# Mutating a nanobody against an HPr family phosphocarrier protein

Target, an HPr family phosphocarrier protein from Eubacteriales: MVSKEFTINNELGLHMRPASLLSQMAAKYQSNITVKYNGKDFNCKSVMLLMTALIKKGSEIELVCDGPDEAEALEALSAFIDSGMGD

Starting nanobody, numbered sequentially along the chain: EVQLVESGGGLVQAGGSLGLSCSASGLTISDYSQGWYRQAPGKQREFVARITRRGRIGYADTVKGRFTISRDNAKNTVYLQMNSLKPEDTAVYYCSSISLSVDLYWGQGTLVTVSS

Folding the sequences together gives this model.
């Protein structure tokens, strides 16, 4: 199990476009991938669940990867979050 | 075959400056988001700077005001100008490219050592 914290800098937060792209990338990995926000856990592979989190600009989240490819998943998803997730 | 090749690393005294380059082949950098990362001994790789496909720039708080990312699309090259260097900036610096289809590429890294 590996994890890393991020501040979401997208102007509209984790809205449909970044949420869709993030979940699409997460789906490439076998690991369980969880976004932790405000004491709740959201399946990163589900756009619908990510959208329910209402993650806004400036929000702090924790990305947790747990599985056989957890290190690769965390590296790639971290780079994607850092890249602005398509915004 | 995609390759990202960093250059410009070396030894520099604290307070000094150093310019890094990342030359890309096998991809067109204007179609990708470009990033710089660094990894100090015993630490996780950390984000330093990004320039998005559309040219939006972001920096880690620890380097803001001292480092400048830029790119030259005609030369297919990304740059990191590092000013006011501190011993804490000592690390292997990596460039990265990531597409909207989430293809991720890394360079081999270039070592920057900042001595006091």
């Amino acid at each position: 199990m590996v994890s890393k914290e991020f501040t979401i800098n997208n102007e509209l937060g984790l809205h449909m476009r970044p949420a869709s792209l993030l979940s699409q990338m997460a789906a490439k990995y076998q690991s369980n991938i969880t976004v932790k926000y405000n004491g709740k856990d959201f399946n990163c592979k589900s756009v619908m669940l990510l959208m329910t989190a209402l993650i806004k600009k400036g929000s702090e989240i924790e990305l947790v990867c747990d599985g056989p490819d957890e290190a690769e998943a965390l590296e790639a998803l971290s780079a994607f979050i850092d890249s602005g997730m398509g915004d | 075959e995609v390759q990202l090749v960093e250059s410009g690393g070396g030894l520099v005294q604290a307070g000094g400056s150093l310019g890094l380059s990342c030359s890309a082949s096998g991809l067109t950098i204007s179609d990708y988001s470009q990033g710089w990362y660094r990894q100090a001994p015993g630490k996780q790789r950390e984000f330093v700077a990004r320039i998005t496909r559309r040219g939006r720039i972001g920096y880690a708080d620890t380097v803001k005001g001292r480092f400048t990312i830029s790119r030259d699309n005609a030369k297919n090259t990304v740059y990191l100008q590092m000013n006011s260097l501190k011993p804490e900036d000592t690390a292997v610096y990596y460039c990265s490219s990531i597409s909207l289809s989430v293809d991720l590429y890394w360079g081999q890294g270039t070592l920057v050592t900042v001595s006091s």

All structures here are computed models, and every binding outcome is a prediction drawn from them, not a measurement.

## Thr52Leu and Ser101Asn

Q: The nanobody's Thr52 in CDR2 grazes target Ser83, and the backbone of its Ser101 in CDR3 hydrogen-bonds to target Lys28. What do leucine and asparagine do here?

A: Predicted affinity falls, so the starting design remains the running best. The mutant has no reliable placement on the target, leaving no contacts to explain the loss.

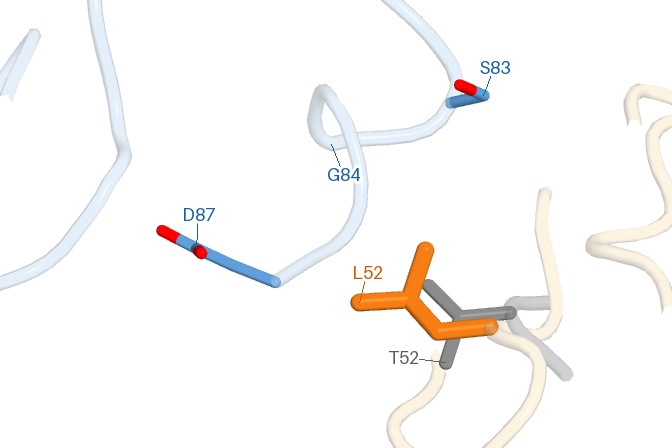
Thr52Leu near target Ser83, Gly84 and Asp87, with the old side chain gray, the new one orange and target residues blue. Throughout, dashed lines are the polar contacts of just the one model drawn; only those that persist from model to model count as bonds in the text.

## Arg50Ile and Leu104Met

Q: Arg50 in CDR2 hydrogen-bonds to the backbone of target Asp82 and rests against Asp82 and Ser83. Leu104 in CDR3 covers target Ala76 and Ala79. Can isoleucine and methionine stand in?

A: The pair is predicted to impair binding severely, and docking becomes uncertain. Isoleucine cannot supply arginine's side-chain hydrogen bond, which may contribute.

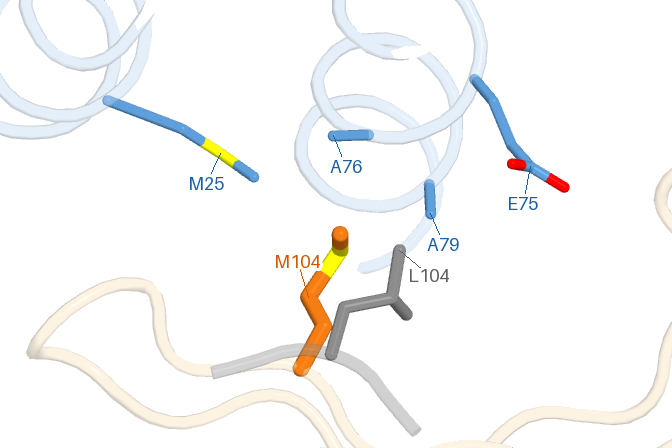
Leu104Met beside target Met25, Glu75, Ala76 and Ala79.

## Arg50Lys, Arg56Tyr and Ile98Glu

Q: Besides Arg50's hold on target Asp82, Arg56 in CDR2 bonds to the backbone of target Asp87, and Ile98 in CDR3 lies against target Phe80. How do lysine, tyrosine and glutamate fare?

A: This is expected to be a much weaker binder, with no dependable pose. Burying a charged glutamate against Phe80 is one plausible cost.

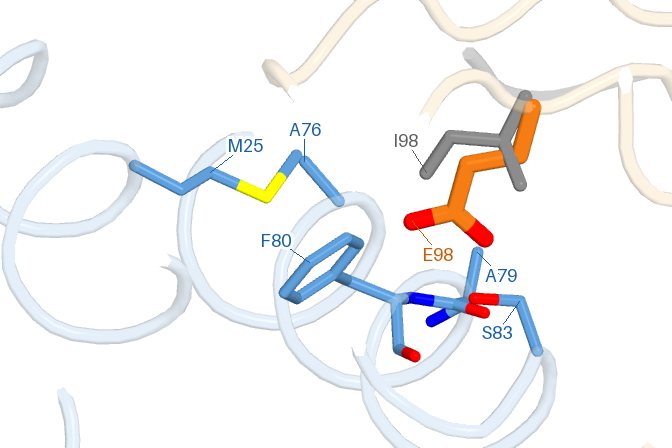
Ile98Glu, laid onto the earlier design's pose, near target Met25, Ala79 and Phe80.

## Arg50Lys, Arg56Glu and Ile98Leu

Q: The same three residues contact target Asp82, Asp87 and Phe80. What happens with lysine at 50, glutamate at 56 and leucine at 98?

A: Predicted affinity drops, and the complex is again unresolved. Lysine keeps the charge but may not reproduce arginine's hydrogen-bond geometry.

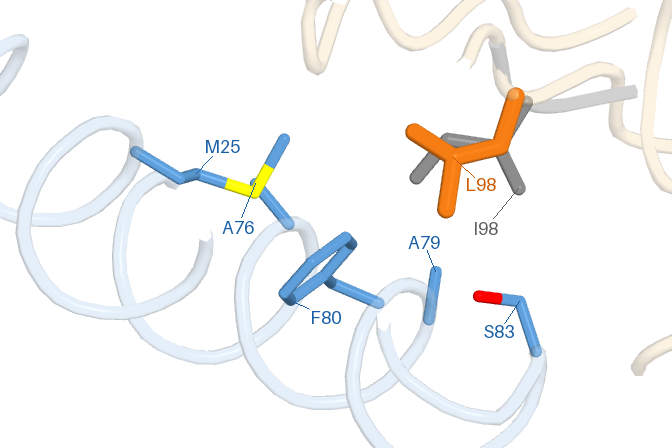
Ile98Leu near target Met25, Ala79 and Phe80.

## Arg50Ile, Arg56Glu and Ser101Asp

Q: All three original residues make hydrogen bonds, to target Asp82, Asp87 and Lys28 respectively. What follows from one hydrophobic and two acidic replacements?

A: Binding is predicted to suffer greatly, and no clear pose emerges. Removing positive charge while adding negative charge probably suits the target's two aspartates poorly.

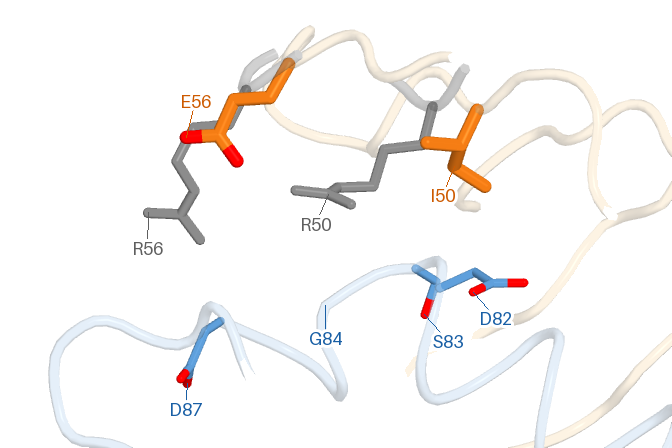
Arg50Ile and Arg56Glu near target Asp82, Ser83 and Asp87.

## Ile98Leu and Leu100Phe

Q: In CDR3, Ile98 meets target Phe80, while Leu100 brushes target Arg17, Leu21 and Gly86. How does a different hydrophobic pair do?

A: Predicted affinity falls sharply. The loop may not accommodate the new shapes, but without a trustworthy pose that is a guess.

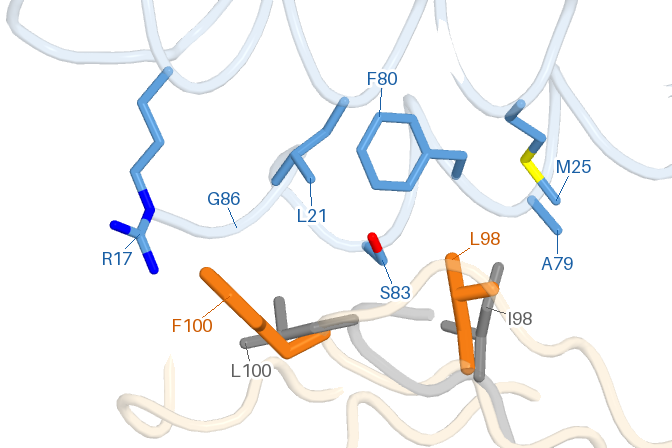
Ile98Leu and Leu100Phe near target Arg17, Leu21, Phe80 and Gly86.

## Arg50Ser, Ile98Val and Leu100Thr

Q: Arg50 holds target Asp82, Ile98 touches target Phe80, and Leu100 skims target Leu21. What if all three shrink?

A: The mutant is expected to be a weaker binder, and its position is uncertain. Shorter side chains may fail to reach their partners.

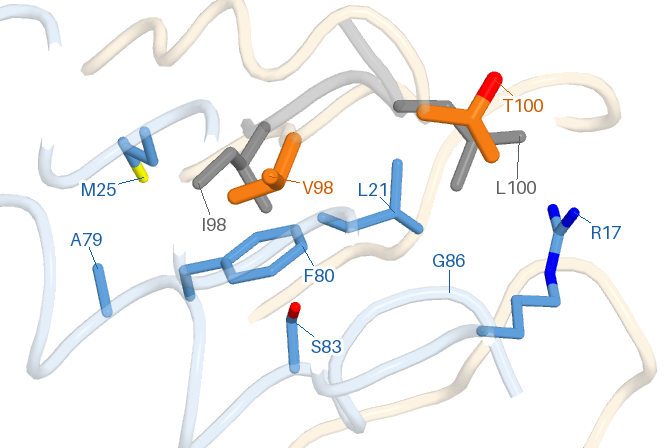
Ile98Val and Leu100Thr near target Leu21, Met25 and Phe80.

## Ser33Thr, Arg56Ile and Ile98Ala

Q: Ser33 in CDR1 just reaches target Ser83, Arg56 bonds to target Asp87, and Ile98 leans on target Phe80. What do threonine, isoleucine and alanine bring?

A: They are predicted to impair binding heavily, with no convincing complex. Alanine may leave a gap beside Phe80, though its effect is not isolated.

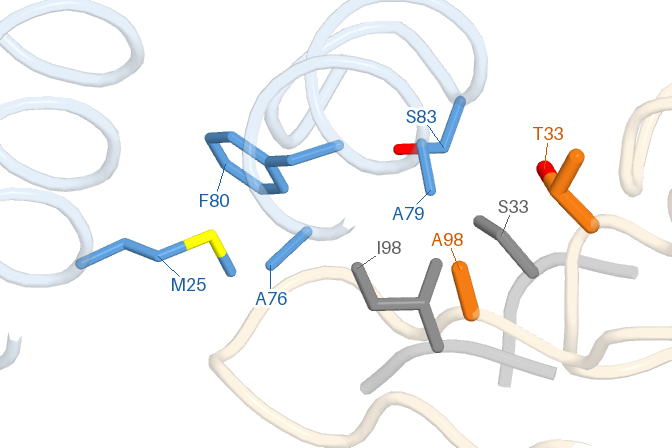
Ile98Ala and Ser33Thr near target Ala79, Phe80 and Ser83.

## Ser101Gly and Leu104Val

Q: Ser101 bonds to target Lys28 through its backbone, and Leu104 sits on target Ala76 and Ala79. What does trimming both do?

A: Predicted affinity plunges and the pose is undefined, so the starting design still stands. Glycine may loosen the loop, and valine may fall short of the helix.

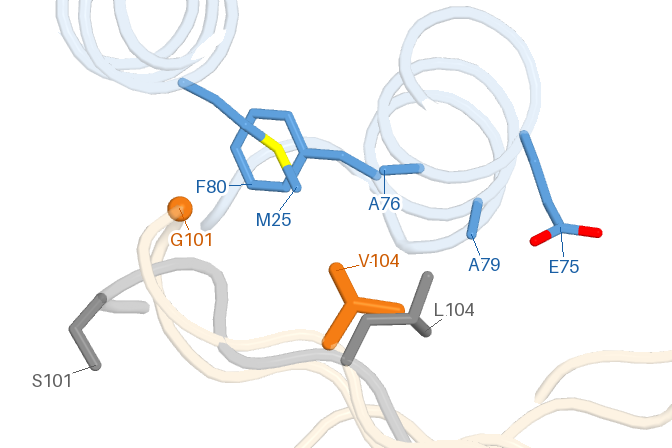
Leu104Val and Ser101Gly near target Met25, Ala76 and Ala79.

## Ser33Ala, Arg53Leu and Val102Leu

Q: Ser33 grazes target Ser83, Arg53 in CDR2 lies near the similarly charged target Arg17, and Val102 in CDR3 contacts target Met25, Lys28 and Phe80. What comes of an alanine and two leucines?

A: Together they are predicted to improve binding greatly, and this mutant becomes the running best. Ala33 settles against Ser83, Leu53 skims target Gly86, and Leu102 meets target Met25, Tyr29 and Ala76. Framework Trp106 loses contact with target Glu75.

Closer packing and relief of repulsion could both help. However, the nanobody's Arg54 now approaches Arg17 while resting on target Asp87, so charge relief is at best a partial explanation.

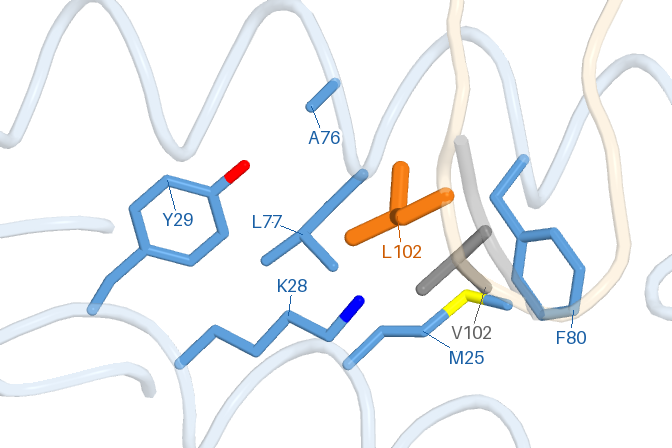
Val102Leu among target Met25, Lys28, Tyr29, Ala76 and Phe80.

## Arg54Val and Ile98Pro

Q: In the running best, Arg54 in CDR2 rests on target Asp87 near target Arg17, and Ile98 contacts target Ala79 and Phe80. What about valine and proline?

A: A much weaker binder is expected, with no settled pose. Proline may distort CDR3, and valine gives up a positive charge beside Asp87.

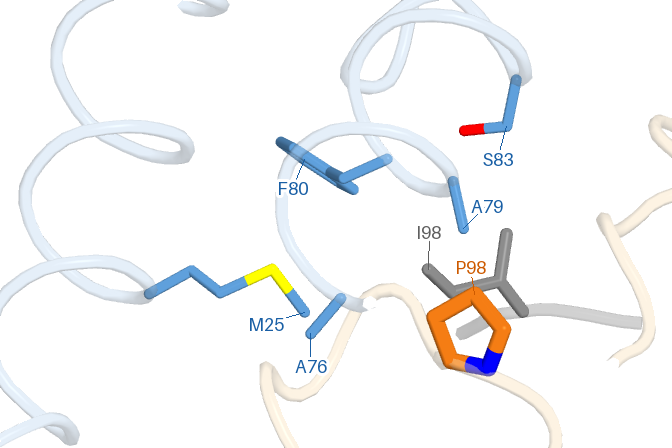
Ile98Pro near target Ala76, Ala79 and Phe80.

## Arg56Tyr and Leu102Phe

Q: Arg56 now only brushes target Glu11 and Asp87, while Leu102 lies against target Met25, Tyr29 and Ala76. What do two aromatic rings do?

A: Predicted affinity rises, and both mutations pass into the new running best. Phe102 contacts target Leu21, Gln24, Met25 and Phe80, whereas Tyr56 hardly reaches Asp87. Arg54 gains a backbone-to-backbone hydrogen bond with Asp87, and Ser101 loses its bond to target Lys28. The broad ring at 102 plausibly suits this largely hydrophobic patch, though neither mutation is tested alone.

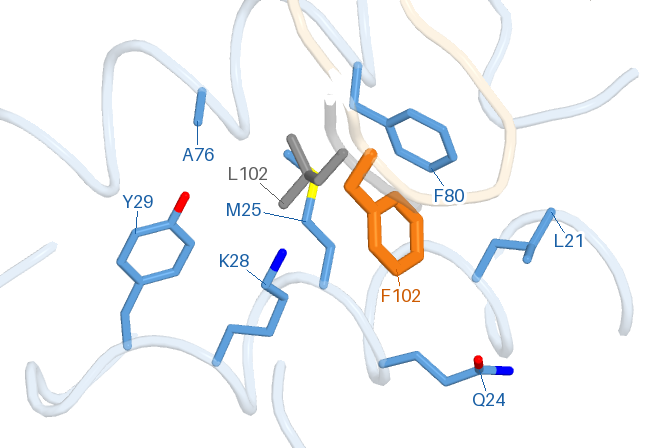
Leu102Phe among target Leu21, Gln24, Met25 and Phe80.

## Ala33Phe, Thr52Asn and Leu104His

Q: Ala33 sits against target Ser83, Thr52 now hydrogen-bonds to the backbone of target Asp87, and Leu104 touches target Ala79. How do phenylalanine, asparagine and histidine compare?

A: They are predicted to impair binding severely, and no credible pose remains. Phenylalanine may crowd Ser83, while polar histidine may suit Ala79 poorly.

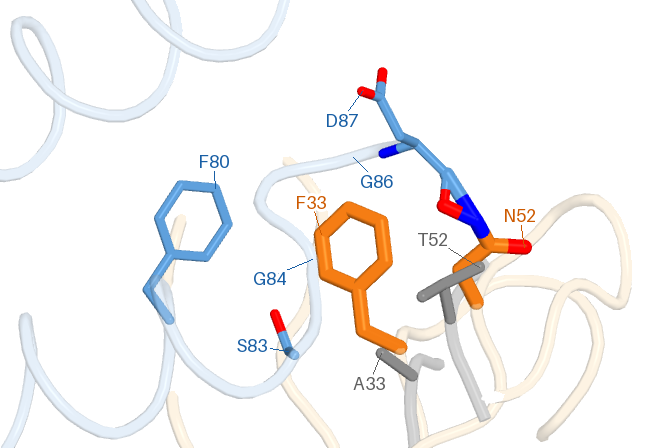
Thr52Asn and Ala33Phe near target Ser83, Gly84 and Asp87.

## Ile98Leu and Ser101Asn

Q: Ile98 rests on target Phe80, and Ser101 is only just in touch with target Lys28. What do leucine and asparagine change?

A: Predicted affinity falls. Leu98 contacts both Phe80 and target Ala79, while Asn101 finds no lasting partner. These small shifts do not clearly explain the decline.

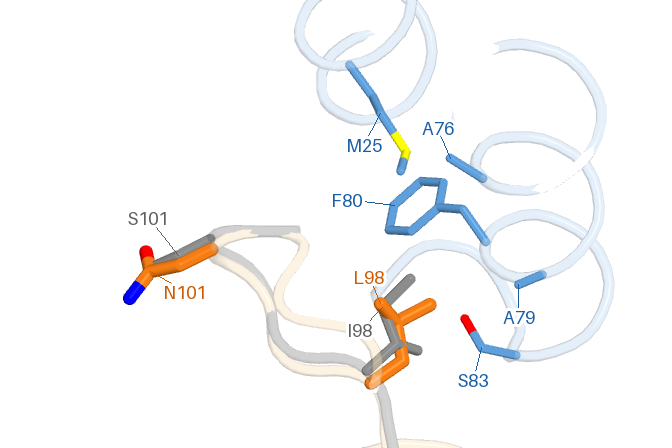
Ile98Leu and Ser101Asn near target Met25, Ala79 and Phe80.

## Thr52Ser, Ile98Val and Phe102Asn

Q: Thr52 bonds to target Asp87, Ile98 meets target Phe80, and Phe102 spans target Leu21, Gln24, Met25 and Phe80. What if each becomes smaller?

A: This mutant is expected to be a far weaker binder. Ser52 and Val98 keep their partners, but Asn102 retains only Met25 and adds a hydrogen bond to target Tyr29. Ser101 regains its bond to target Lys28, while Arg50 stops packing against target Asp82. The new bonds apparently cannot make up for the lost packing.

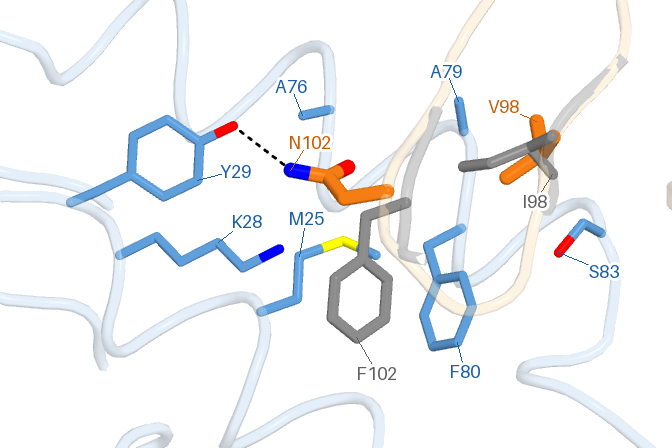
Phe102Asn and Ile98Val near target Met25, Tyr29 and Phe80.

## Ala33Ser and Phe102Leu

Q: Ala33 touches target Ser83, and Phe102 covers the patch around target Met25. What happens when both return to earlier identities?

A: Predicted affinity drops steeply. Ser33 keeps its contact and adds a hydrogen bond to Ser83's backbone. Leu102 touches target Met25, Lys28 and Phe80 but misses Leu21 and Gln24. That lost coverage may matter, as may the cost of burying serine's hydroxyl.

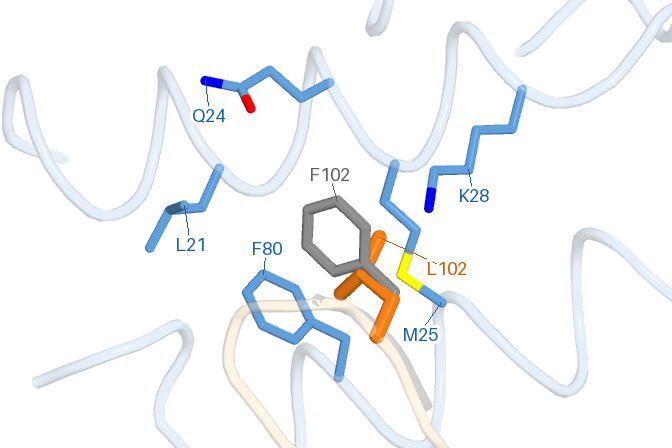
Phe102Leu among target Leu21, Gln24, Met25, Lys28 and Phe80.

## Leu53Gly, Tyr56Arg and Phe102Leu

Q: Leu53 skims target Gly86 and Asp87, Tyr56 skims Asp87, and Phe102 lies across target Leu21, Gln24, Met25 and Phe80. How do glycine, arginine and leucine fare?

A: The trio is predicted to impair binding greatly. Gly53 has no steady partner, Arg56 bonds to Asp87's backbone, and Leu102 shifts toward target Tyr29 and Ala76. Leu100, Ser101 and Trp106 gain contacts, but framework Arg45 loses its salt bridge to target Glu75, Arg50 its packing on Asp82, and Arg54 its backbone bond to Asp87.

Only Gly53 separates this mutant from the previous running best, which trails by less, so glycine may be unsettling CDR2.

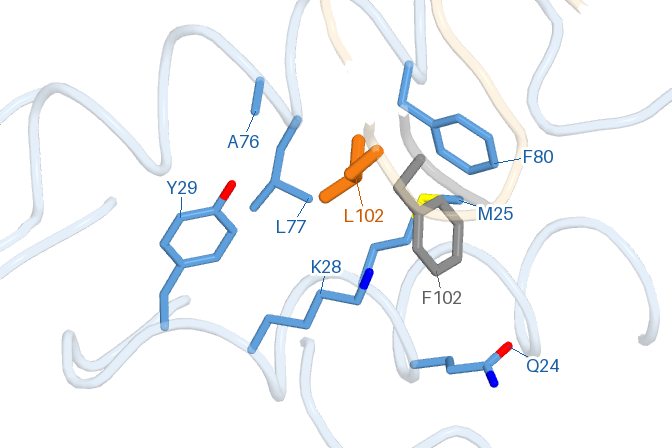
Phe102Leu near target Met25, Tyr29, Ala76 and Phe80.

## Leu53Thr, Leu100Arg and Phe102Ser

Q: Leu53 grazes target Gly86 and Asp87, Leu100 grazes target Arg17, Leu21 and Gly86, and Phe102 covers target Met25 and its neighbors. What do three polar replacements do?

A: A much weaker binder is expected. Thr53 keeps the light contacts, while Arg100 rests on Gly86 close to the positive Arg17. Ser102 touches Met25, and both it and Ser101 hydrogen-bond to target Lys28. Repulsion and lost hydrophobic coverage probably outweigh those bonds.

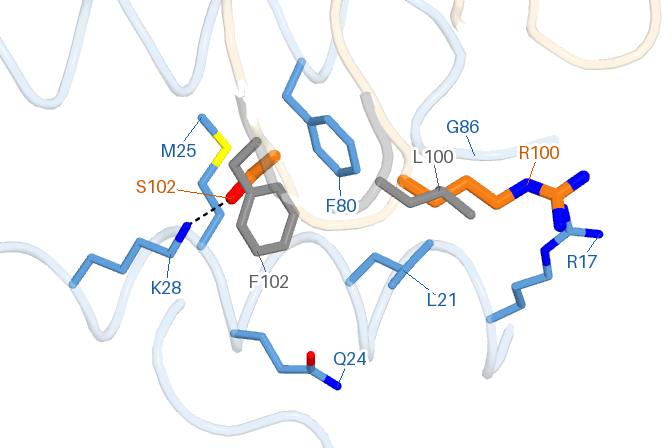
Phe102Ser and Leu100Arg near target Arg17, Met25, Lys28 and Gly86.

## The overall best

The best design carries Ser33Ala, Arg53Leu, Arg56Tyr and Val102Phe. Its interface is confidently modeled, and it is expected to be a much stronger binder than the starting nanobody.

Final sequence: EVQLVESGGGLVQAGGSLGLSCSASGLTISDYAQGWYRQAPGKQREFVARITLRGYIGYADTVKGRFTISRDNAKNTVYLQMNSLKPEDTAVYYCSSISLSFDLYWGQGTLVTVSS

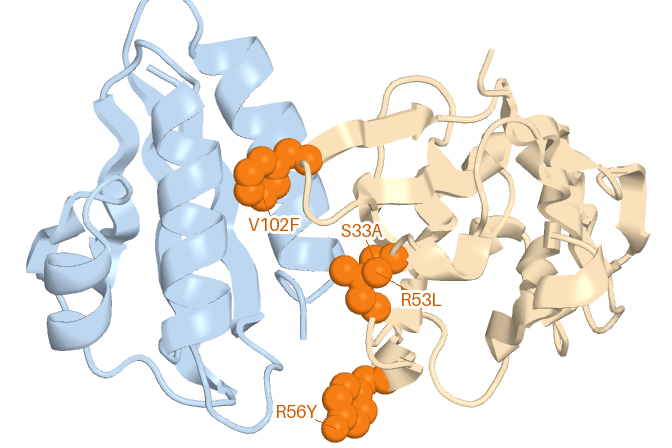
The final complex, with the target pale blue, the nanobody pale orange and side chains that differ from the start as orange spheres.

## What this target wants

The predictions favor hydrophobic CDR3 side chains against the target's helices: a broad ring at 102 over Leu21, Gln24, Met25 and Phe80, isoleucine at 98 on Phe80, and leucine at 104 on Ala79. Small, nonpolar Ala33 suits target Ser83.

They also favor keeping the polar anchors. The nanobody's Arg50 and framework Tyr37 hydrogen-bond to target Asp82, with framework Phe47 packed alongside. Arg45 forms a salt bridge with target Glu75, while Thr52 and the backbone of Arg54 hold target Asp87.

Because mutations come in groups, individual preferences remain inferences. Still, the predictions argue against replacing Arg50 or Ile98, putting glycine at 53, adding positive charge near target Arg17, or trading the ring at 102 for a small polar residue, even one that makes a hydrogen bond.